Researcher: The target is the ascorbate-specific PTS system EIIA component, with this sequence: MLKEFVKSNHYKFAEEASDWEEAIRMSCECLEADGTVEANYKADIIECVKKYGPYIVIMPNVAMPHSQECAKGVHKTAIAFMKLKKPVSFEPGNAQMDARLFFTLASCNPDQHLANMTRLSELLMNEEVVAALLEAETPEDLIKIQENYIEG

The starting minibinder is: SYKEYQLRLIEEFAEHQFGQVRKEFRKAMKNAGGKMTKKEVRKKIRYQMRVLRRIVPLLLISVQ

Structure prediction before any mutation:
């Protein structure tokens, strides 16, 4: 999975985001660039978070940007990766809702989405991989992590 | 229907993945005392179960 982020250019590394809205916009950039999603997708996610709260924060440090409602403008099924050096707050005063790793979900094919989420779950169940991703700064680091902890 | 097919796949995914985690937990507890204590093994499985519980609902969220 990590090597596929590199091959598809579905990755971003950044120092910080100014707020959680900007983090969501940044997390969608690579999917917009290749036509996987349209620009409305990030706006739909932001609107859902305002409406339903920060449901996209699934674990400490880990967010999965996605729409809670029927998503328009998704043309391919993919997951994109983003790592921030500094955490983004989704709930002021609650560090358990801070995020540094973003796995942006795009789906228009349920079977392919299931396959992608299966591989993502296996990745995230490995605490050593998650710890290594938090320290990653380059796409080459993603390749090394897959070689060291997954392929092994 | 297509939605019924998706739900069946998700149920099969959940049964398989939780089954594998339980199997690995039993094996690790049997071998505990080497590189990991029983407390560390339990903490690892609680983390893995939490990941799976948080991922399962997301298998459907992108279906139109």
């Amino acid at each position: 999975m990590l090597k596929e982020f590199v091959k598809s250019n579905h990755y971003k590394f950044a120092e910080e985001a100014s707020d959680w809205e900007e983090a969501i916009r940044m997390s969608c950039e690579c999917l917009e660039a290749d036509g996987t999603v349209e620009a409305n997708y990030k706006a739909d996610i932001i609107e859902c978070v305002k409406k339903y709260g920060p449901y996209i924060v699934i674990m400490p440090n880990v967010a999965m940007p996605h729409s809670q409602e029927c998503a328009k403008g998704v043309h391919k099924t993919a997951i994109a990766f983003m790592k921030l050096k500094k955490p983004v707050s989704f709930e002021p005063g609650n560090a358990q809702m801070d995020a540094r790793l973003f796995f942006t979900l795009a789906s228009c094919n349920p079977d392919q989405h299931l396959a992608n989420m299966t591989r993502l779950s296996e990745l995230l169940m490995n605490e050593e991989v998650v710890a290594a991703l938090l320290e990653a700064e380059t796409p080459e680091d993603l390749i090394k992590i897959q070689e060291n902890y997954i392929e092994g | 229907s297509y939605k019924e097919y998706q739900l069946r796949l998700i149920e099969e995914f959940a049964e398989h993945q939780f089954g594998q985690v339980r199997k690995e937990f039993r094996k690790a507890m049997k071998n505990a005392g080497g590189k990991m204590t029983k407390k560390e093994v339990r903490k690892k499985i609680r983390y893995q179960m939490r990941v799976l519980r948080r991922i399962v609902p997301l298998l459907l969220i992108s279906v139109q």

Modeller: All the structures and binding effects we discuss are predicted by computation, and none is measured.

Researcher: How is predicted binding affected by Y47N, in the binder's second helix?

Modeller: Negatively. The tyrosine lies against the target's M59, M125 and E127 and hydrogen bonds to the backbone of L124. Asparagine reaches only E127, with which it forms a hydrogen bond. That new bond apparently cannot make up for the lost backbone bond and a ring that covers nonpolar methionines. The starting design remains the template for the next candidate.

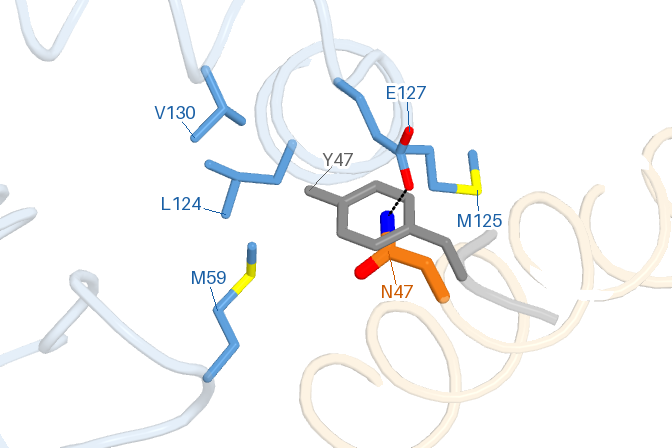
Y47N near the target's M59, L124, M125 and E127, with the old side chain gray, the new one orange and target residues blue. These views use one predicted model apiece and draw its polar contacts as dashes; the text goes by what most predictions agree on, which may be fewer bonds.

Researcher: Do V51Q and I55Y together impair binding to the target?

Modeller: Yes, predicted binding is impaired. V51 sits among the target's M59, L124 and M125, whereas glutamine finds no lasting contact. Y55 keeps the isoleucine's partners, M64, M117 and S121, and adds the target's I58. The binder's R8 gains a salt bridge to D111, but its Y47 loses the backbone hydrogen bond. A polar amide may suit that greasy patch poorly, or the larger ring may shift the helix. This candidate cannot separate the two.

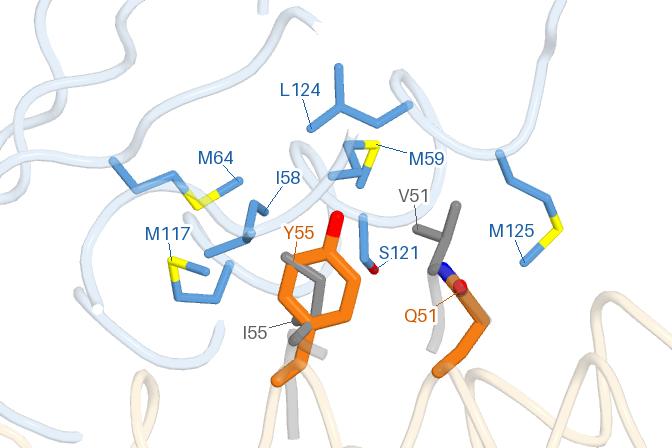
V51Q and I55Y with the target's I58, M59, M64, M117, S121, L124 and M125.

Researcher: Does L52R with L58F disrupt the binder's association with the target?

Modeller: Yes, severely, according to the prediction. In the template, L52 rests on the target's M125. The binder's L58 nestles among the target's I58, M64, H66, L105 and M117, and its backbone hydrogen bonds to H113. The candidate has no reliable bound arrangement, so I cannot describe new contacts. A charge beside methionine and a bulky ring in an enclosed site are both plausible causes.

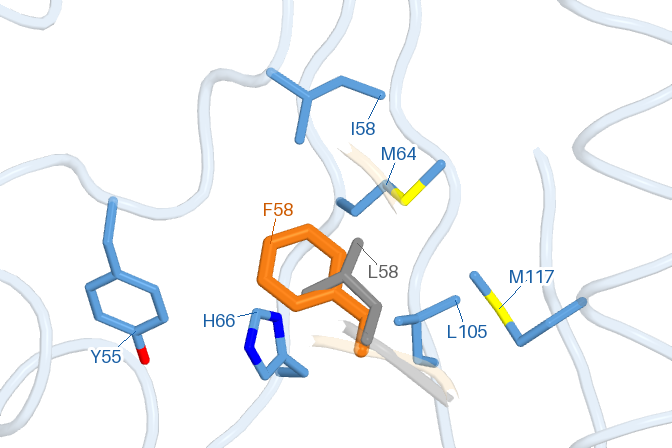
L58F with the target's Y55, I58, M64, H66, L105 and M117.

Researcher: How is binding affected by K27E, in the first helix?

Modeller: It isn't, really, in the prediction. Neither lysine nor glutamate holds a contact with the target, which probably explains why reversing the charge matters so little. Elsewhere, the binder's Y2 slips off P110 and its Q64 stops packing against A71, at little apparent cost. The template keeps its lysine.

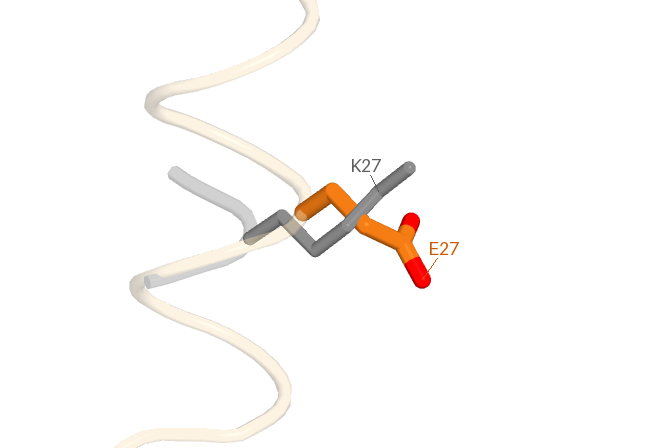
K27E, with no target residue near enough to be drawn.

Researcher: Do F13I and I55L impair binding?

Modeller: Yes, the predicted loss is large. F13, in the first helix, leans on the target's T118, and I55, in the second, meets M64, M117 and S121. With both mutations, the binder cannot be placed on the target with confidence. Both replacements are hydrophobic, so I infer that size or shape matters at one or both positions.

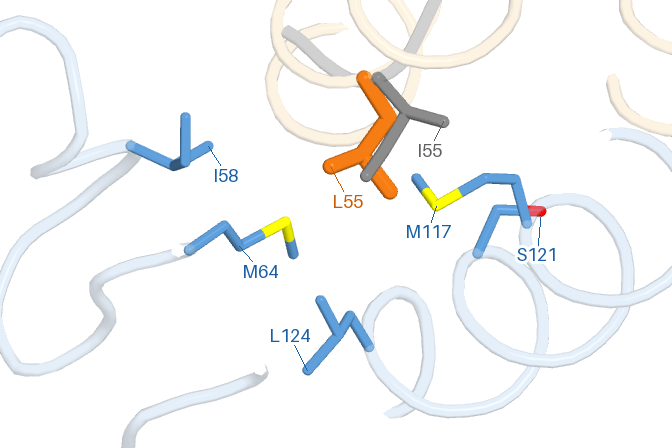
I55L with the target's I58, M64, M117, S121 and L124.

Researcher: Does V51E alone disrupt association?

Modeller: Yes, association is predicted to be badly disrupted, and no dependable complex emerges. Glutamate would put a charge where valine fits against the target's M59, L124 and M125, and stripping water from a carboxylate there is likely to be costly. The earlier candidate with glutamine here points the same way, but this one isolates the position.

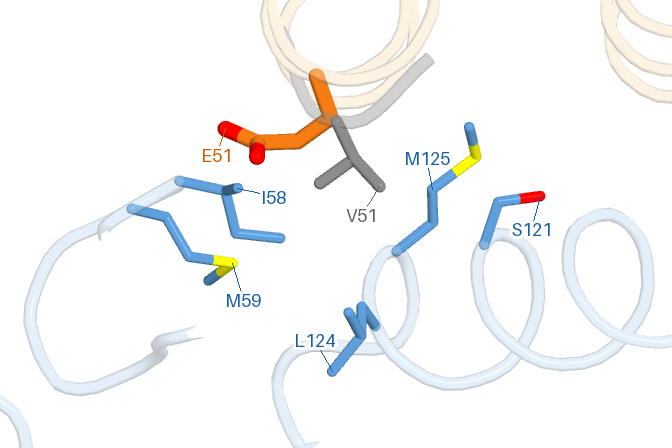
V51E with the target's I58, M59, S121, L124 and M125.

Researcher: How is binding affected by Y5R plus Q64K?

Modeller: Hardly at all, as modelled. Y5 only grazes the target's D111, while arginine forms a salt bridge with it. At the binder's far end, Q64 lies against the target's C70 and A71 and hydrogen bonds to the A71 backbone, whereas lysine just brushes them. The binder's I61 also picks up H113. Gains and losses may cancel, or both ends may matter little. Neither mutation is kept.

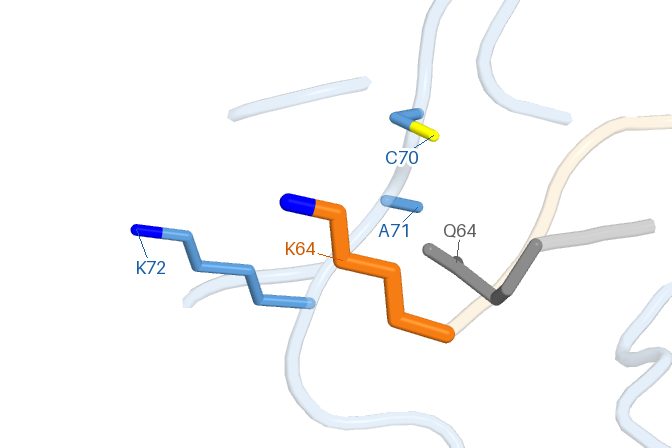
Q64K with the target's C70, A71 and K72, the old binder overlaid on the new pose.

Researcher: Does L59H impair binding?

Modeller: Yes, binding is expected to weaken. Histidine touches the same target residues as leucine, L114 and M117, but its polar ring is probably a poorer match for them. The binder's I55 also trades M117 for L124, and its Q64 lets go of A71. Keeping the same neighbours does not guarantee an equally favorable interaction.

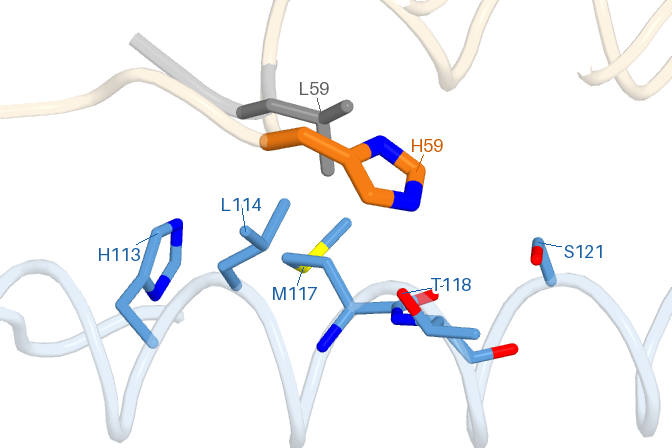
L59H with the target's H113, L114, M117, T118 and S121.

Researcher: Does L58F combined with L59R disrupt association?

Modeller: Yes, the prediction is far worse. Of the leucine's target partners at position 58, phenylalanine retains only M117. R59 leaves L114 and M117 and scarcely reaches H113. The binder's F13 gains M117, but I55 loses it, and Q64 loses A71. Both candidates containing L58F fare very poorly, yet each also swaps a leucine for arginine, so I cannot single out the ring.

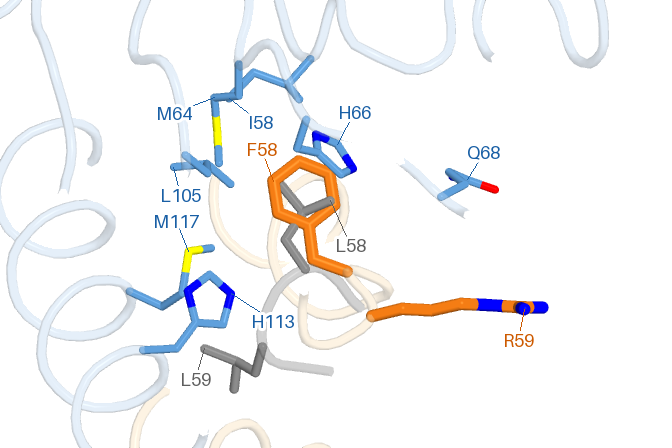
L58F and L59R with the target's I58, M64, H66, L105, H113 and M117.

Researcher: How is binding affected by Q17M and K43R?

Modeller: Positively, in the prediction. Q17, in the first helix, only skims the target's S121, E122 and M125, while methionine settles against E122 and M125. K43, in the second helix, has no stable partner, while arginine forms a salt bridge with the target's E127. The binder's F13 gains S121, though I55 loses it and V51 loses the target's M59. Added nonpolar cover and a charge pair at the edge could each help. Both mutations enter the template.

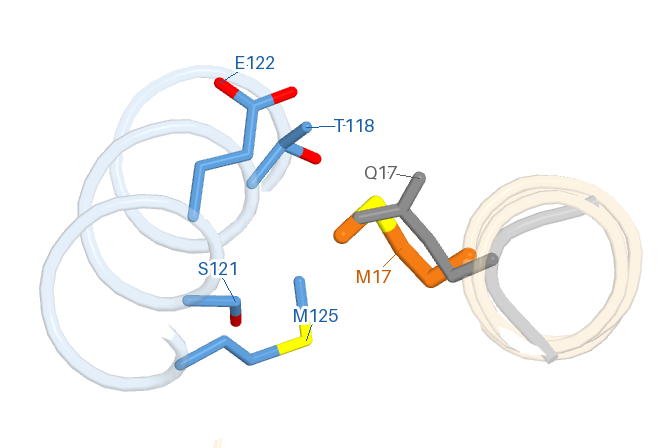
Q17M with the target's T118, S121, E122 and M125.

Researcher: Does L59F impair binding of this new template?

Modeller: No, it improves predicted binding. Phenylalanine keeps the target's L114 and M117 and extends to H113. The binder's F13 moves from S121 to M117, its I55 exchanges M117 for the target's I58, and its M17 gains T118, while the backbone hydrogen bond from position 58 disappears. Since histidine did worse than leucine on the earlier template, this site seems to favor a large nonpolar surface over just any ring. L59F is carried forward.

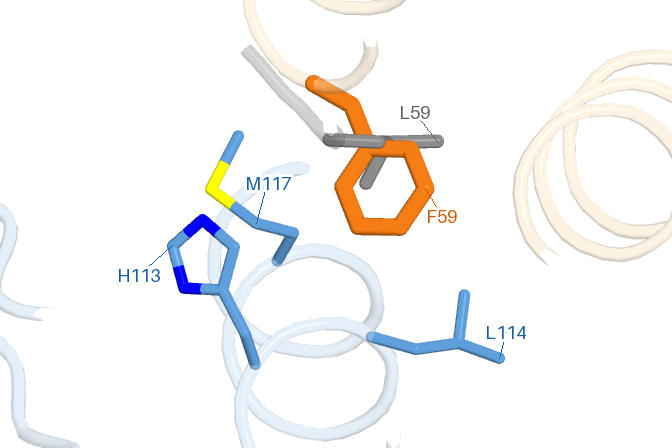
L59F with the target's H113, L114 and M117.

Researcher: Do Y47F and Q48D disrupt association?

Modeller: Yes, strongly, as computed. F47 still covers the target's M59, M125 and E127, but without a hydroxyl it loses the hydrogen bond to the L124 backbone. D48 stays against M125, as glutamine did, putting a negative charge on a nonpolar residue near the acidic E127. The binder's M17 loses M125 and its V51 loses L124, although K44 gains a salt bridge to E127 and a hydrogen bond to the M125 backbone. Both replacements of Y47 forfeit the L124 bond, which suggests it matters, but aspartate may share the blame here.

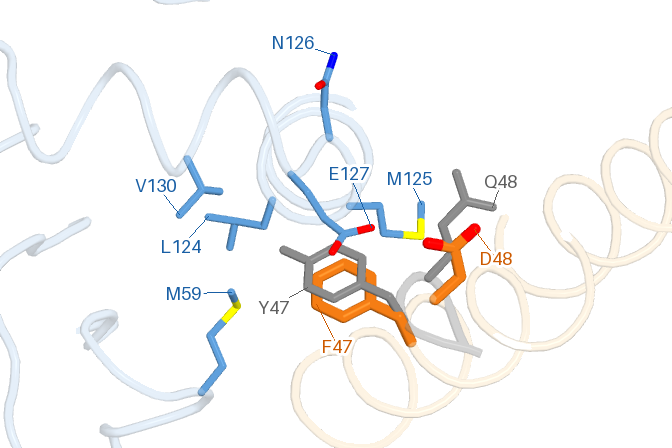
Y47F and Q48D with the target's M59, L124, M125, N126, E127 and V130.

Researcher: How is binding affected by S62A, near the end of the second helix?

Modeller: Negatively, by the prediction. In the current template, serine both touches the target's H113 and hydrogen bonds to it. Alanine keeps the touch but cannot make the bond. No other contact changes, so the hydroxyl is the likely reason to retain serine.

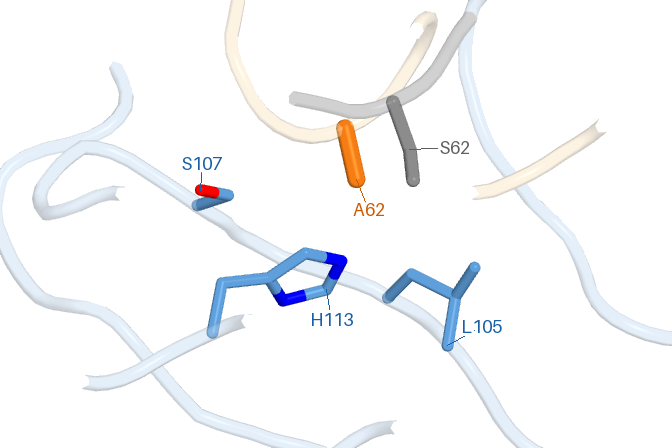
S62A with the target's L105, S107 and H113.

Researcher: Do Q6I and L58S impair binding?

Modeller: No, predicted binding improves. In this template, Q6 in the first helix has no persistent contact, and isoleucine there rests on the target's P110, a natural nonpolar partner. The binder's L58 lies against M64, H66 and L105, whereas serine makes only glancing contacts. Meanwhile the binder's I55 gains L124 and its I61 gains H66. A smaller residue may let the helix settle, or Q6I may outweigh a loss at 58. The contacts do not decide this, and both mutations join the template.

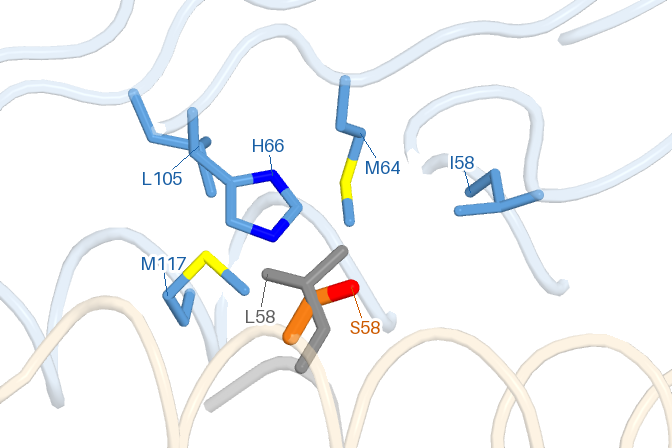
L58S with the target's I58, M64, H66, L105 and M117.

Researcher: Do F13M and R54L disrupt association?

Modeller: Yes, the modelled association is much weaker. F13 now spans the target's L114, M117 and T118, while methionine manages only a faint touch on T118. L54 stays against the target's I58, as arginine did. The binder's Y2 and L9 gain contacts with P110 and L114 respectively, but Y5 loses D111, E12 loses L114 and I55 loses L124. Losing the broad ring is the more visible explanation, though R54L could contribute.

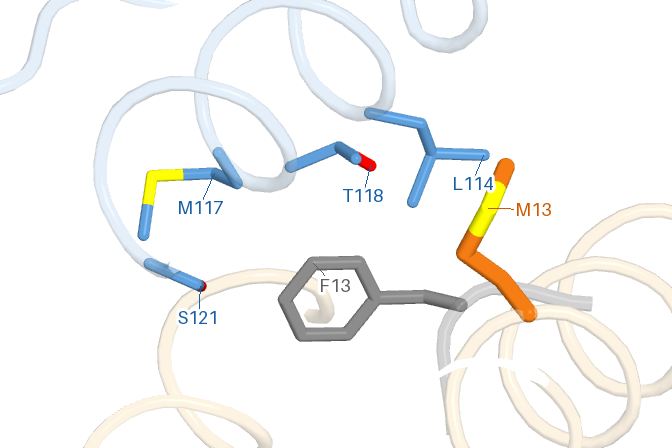
F13M with the target's L114, M117, T118 and S121.

Researcher: How is binding affected by E12F with L52F?

Modeller: Very negatively, in the prediction. E12, in the first helix, lies on the target's L114, and L52, in the second, on M125. With phenylalanine at both, no credible binding pose appears. The rings might crowd the interface or disturb the binder's own helices, but there are no new contacts to judge by. The template is unchanged.

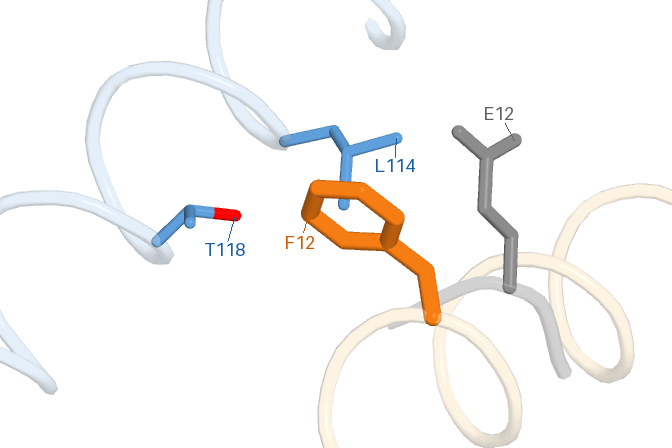
E12F with the target's L114 and T118, the variant overlaid on the earlier design's pose.

Researcher: Which design comes out best overall?

Modeller: The one carrying Q6I, Q17M, K43R, L58S and L59F. It is predicted to bind far better than the start, with a confidently modelled interface. Its sequence is: SYKEYILRLIEEFAEHMFGQVRKEFRKAMKNAGGKMTKKEVRRKIRYQMRVLRRIVPSFLISVQ

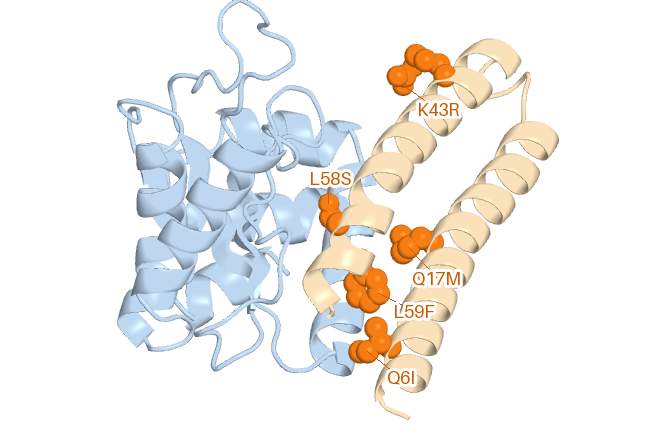
The whole final complex, with the target pale blue, the binder pale orange and side chains that differ from the start as orange spheres.

Researcher: What does this target want from a binder?

Modeller: The predictions favor well-fitted nonpolar side chains along the target's surface from P110 to M125. On the binder, that means F59 and F13 over L114 and M117, M17 and L52 against M125, V51 and I55 beside L124, and I6 on P110. Around them, they favor specific polar links: Y47 to the target's L124 backbone, S62 to H113 and R43 to E127. Position 58 tolerates a small serine, at least alongside I6.

The evidence is most direct for tyrosine at 47, valine at 51, phenylalanine at 59 and serine at 62, where single mutations were compared. The predictions argue against polar or charged side chains at 51 and 59, and against removing the hydrogen bonds at 47 and 62. Less certainly, because these mutations came in pairs, they discourage replacing F13, adding acid at 48, or putting larger rings at 12, 52, 55 and 58.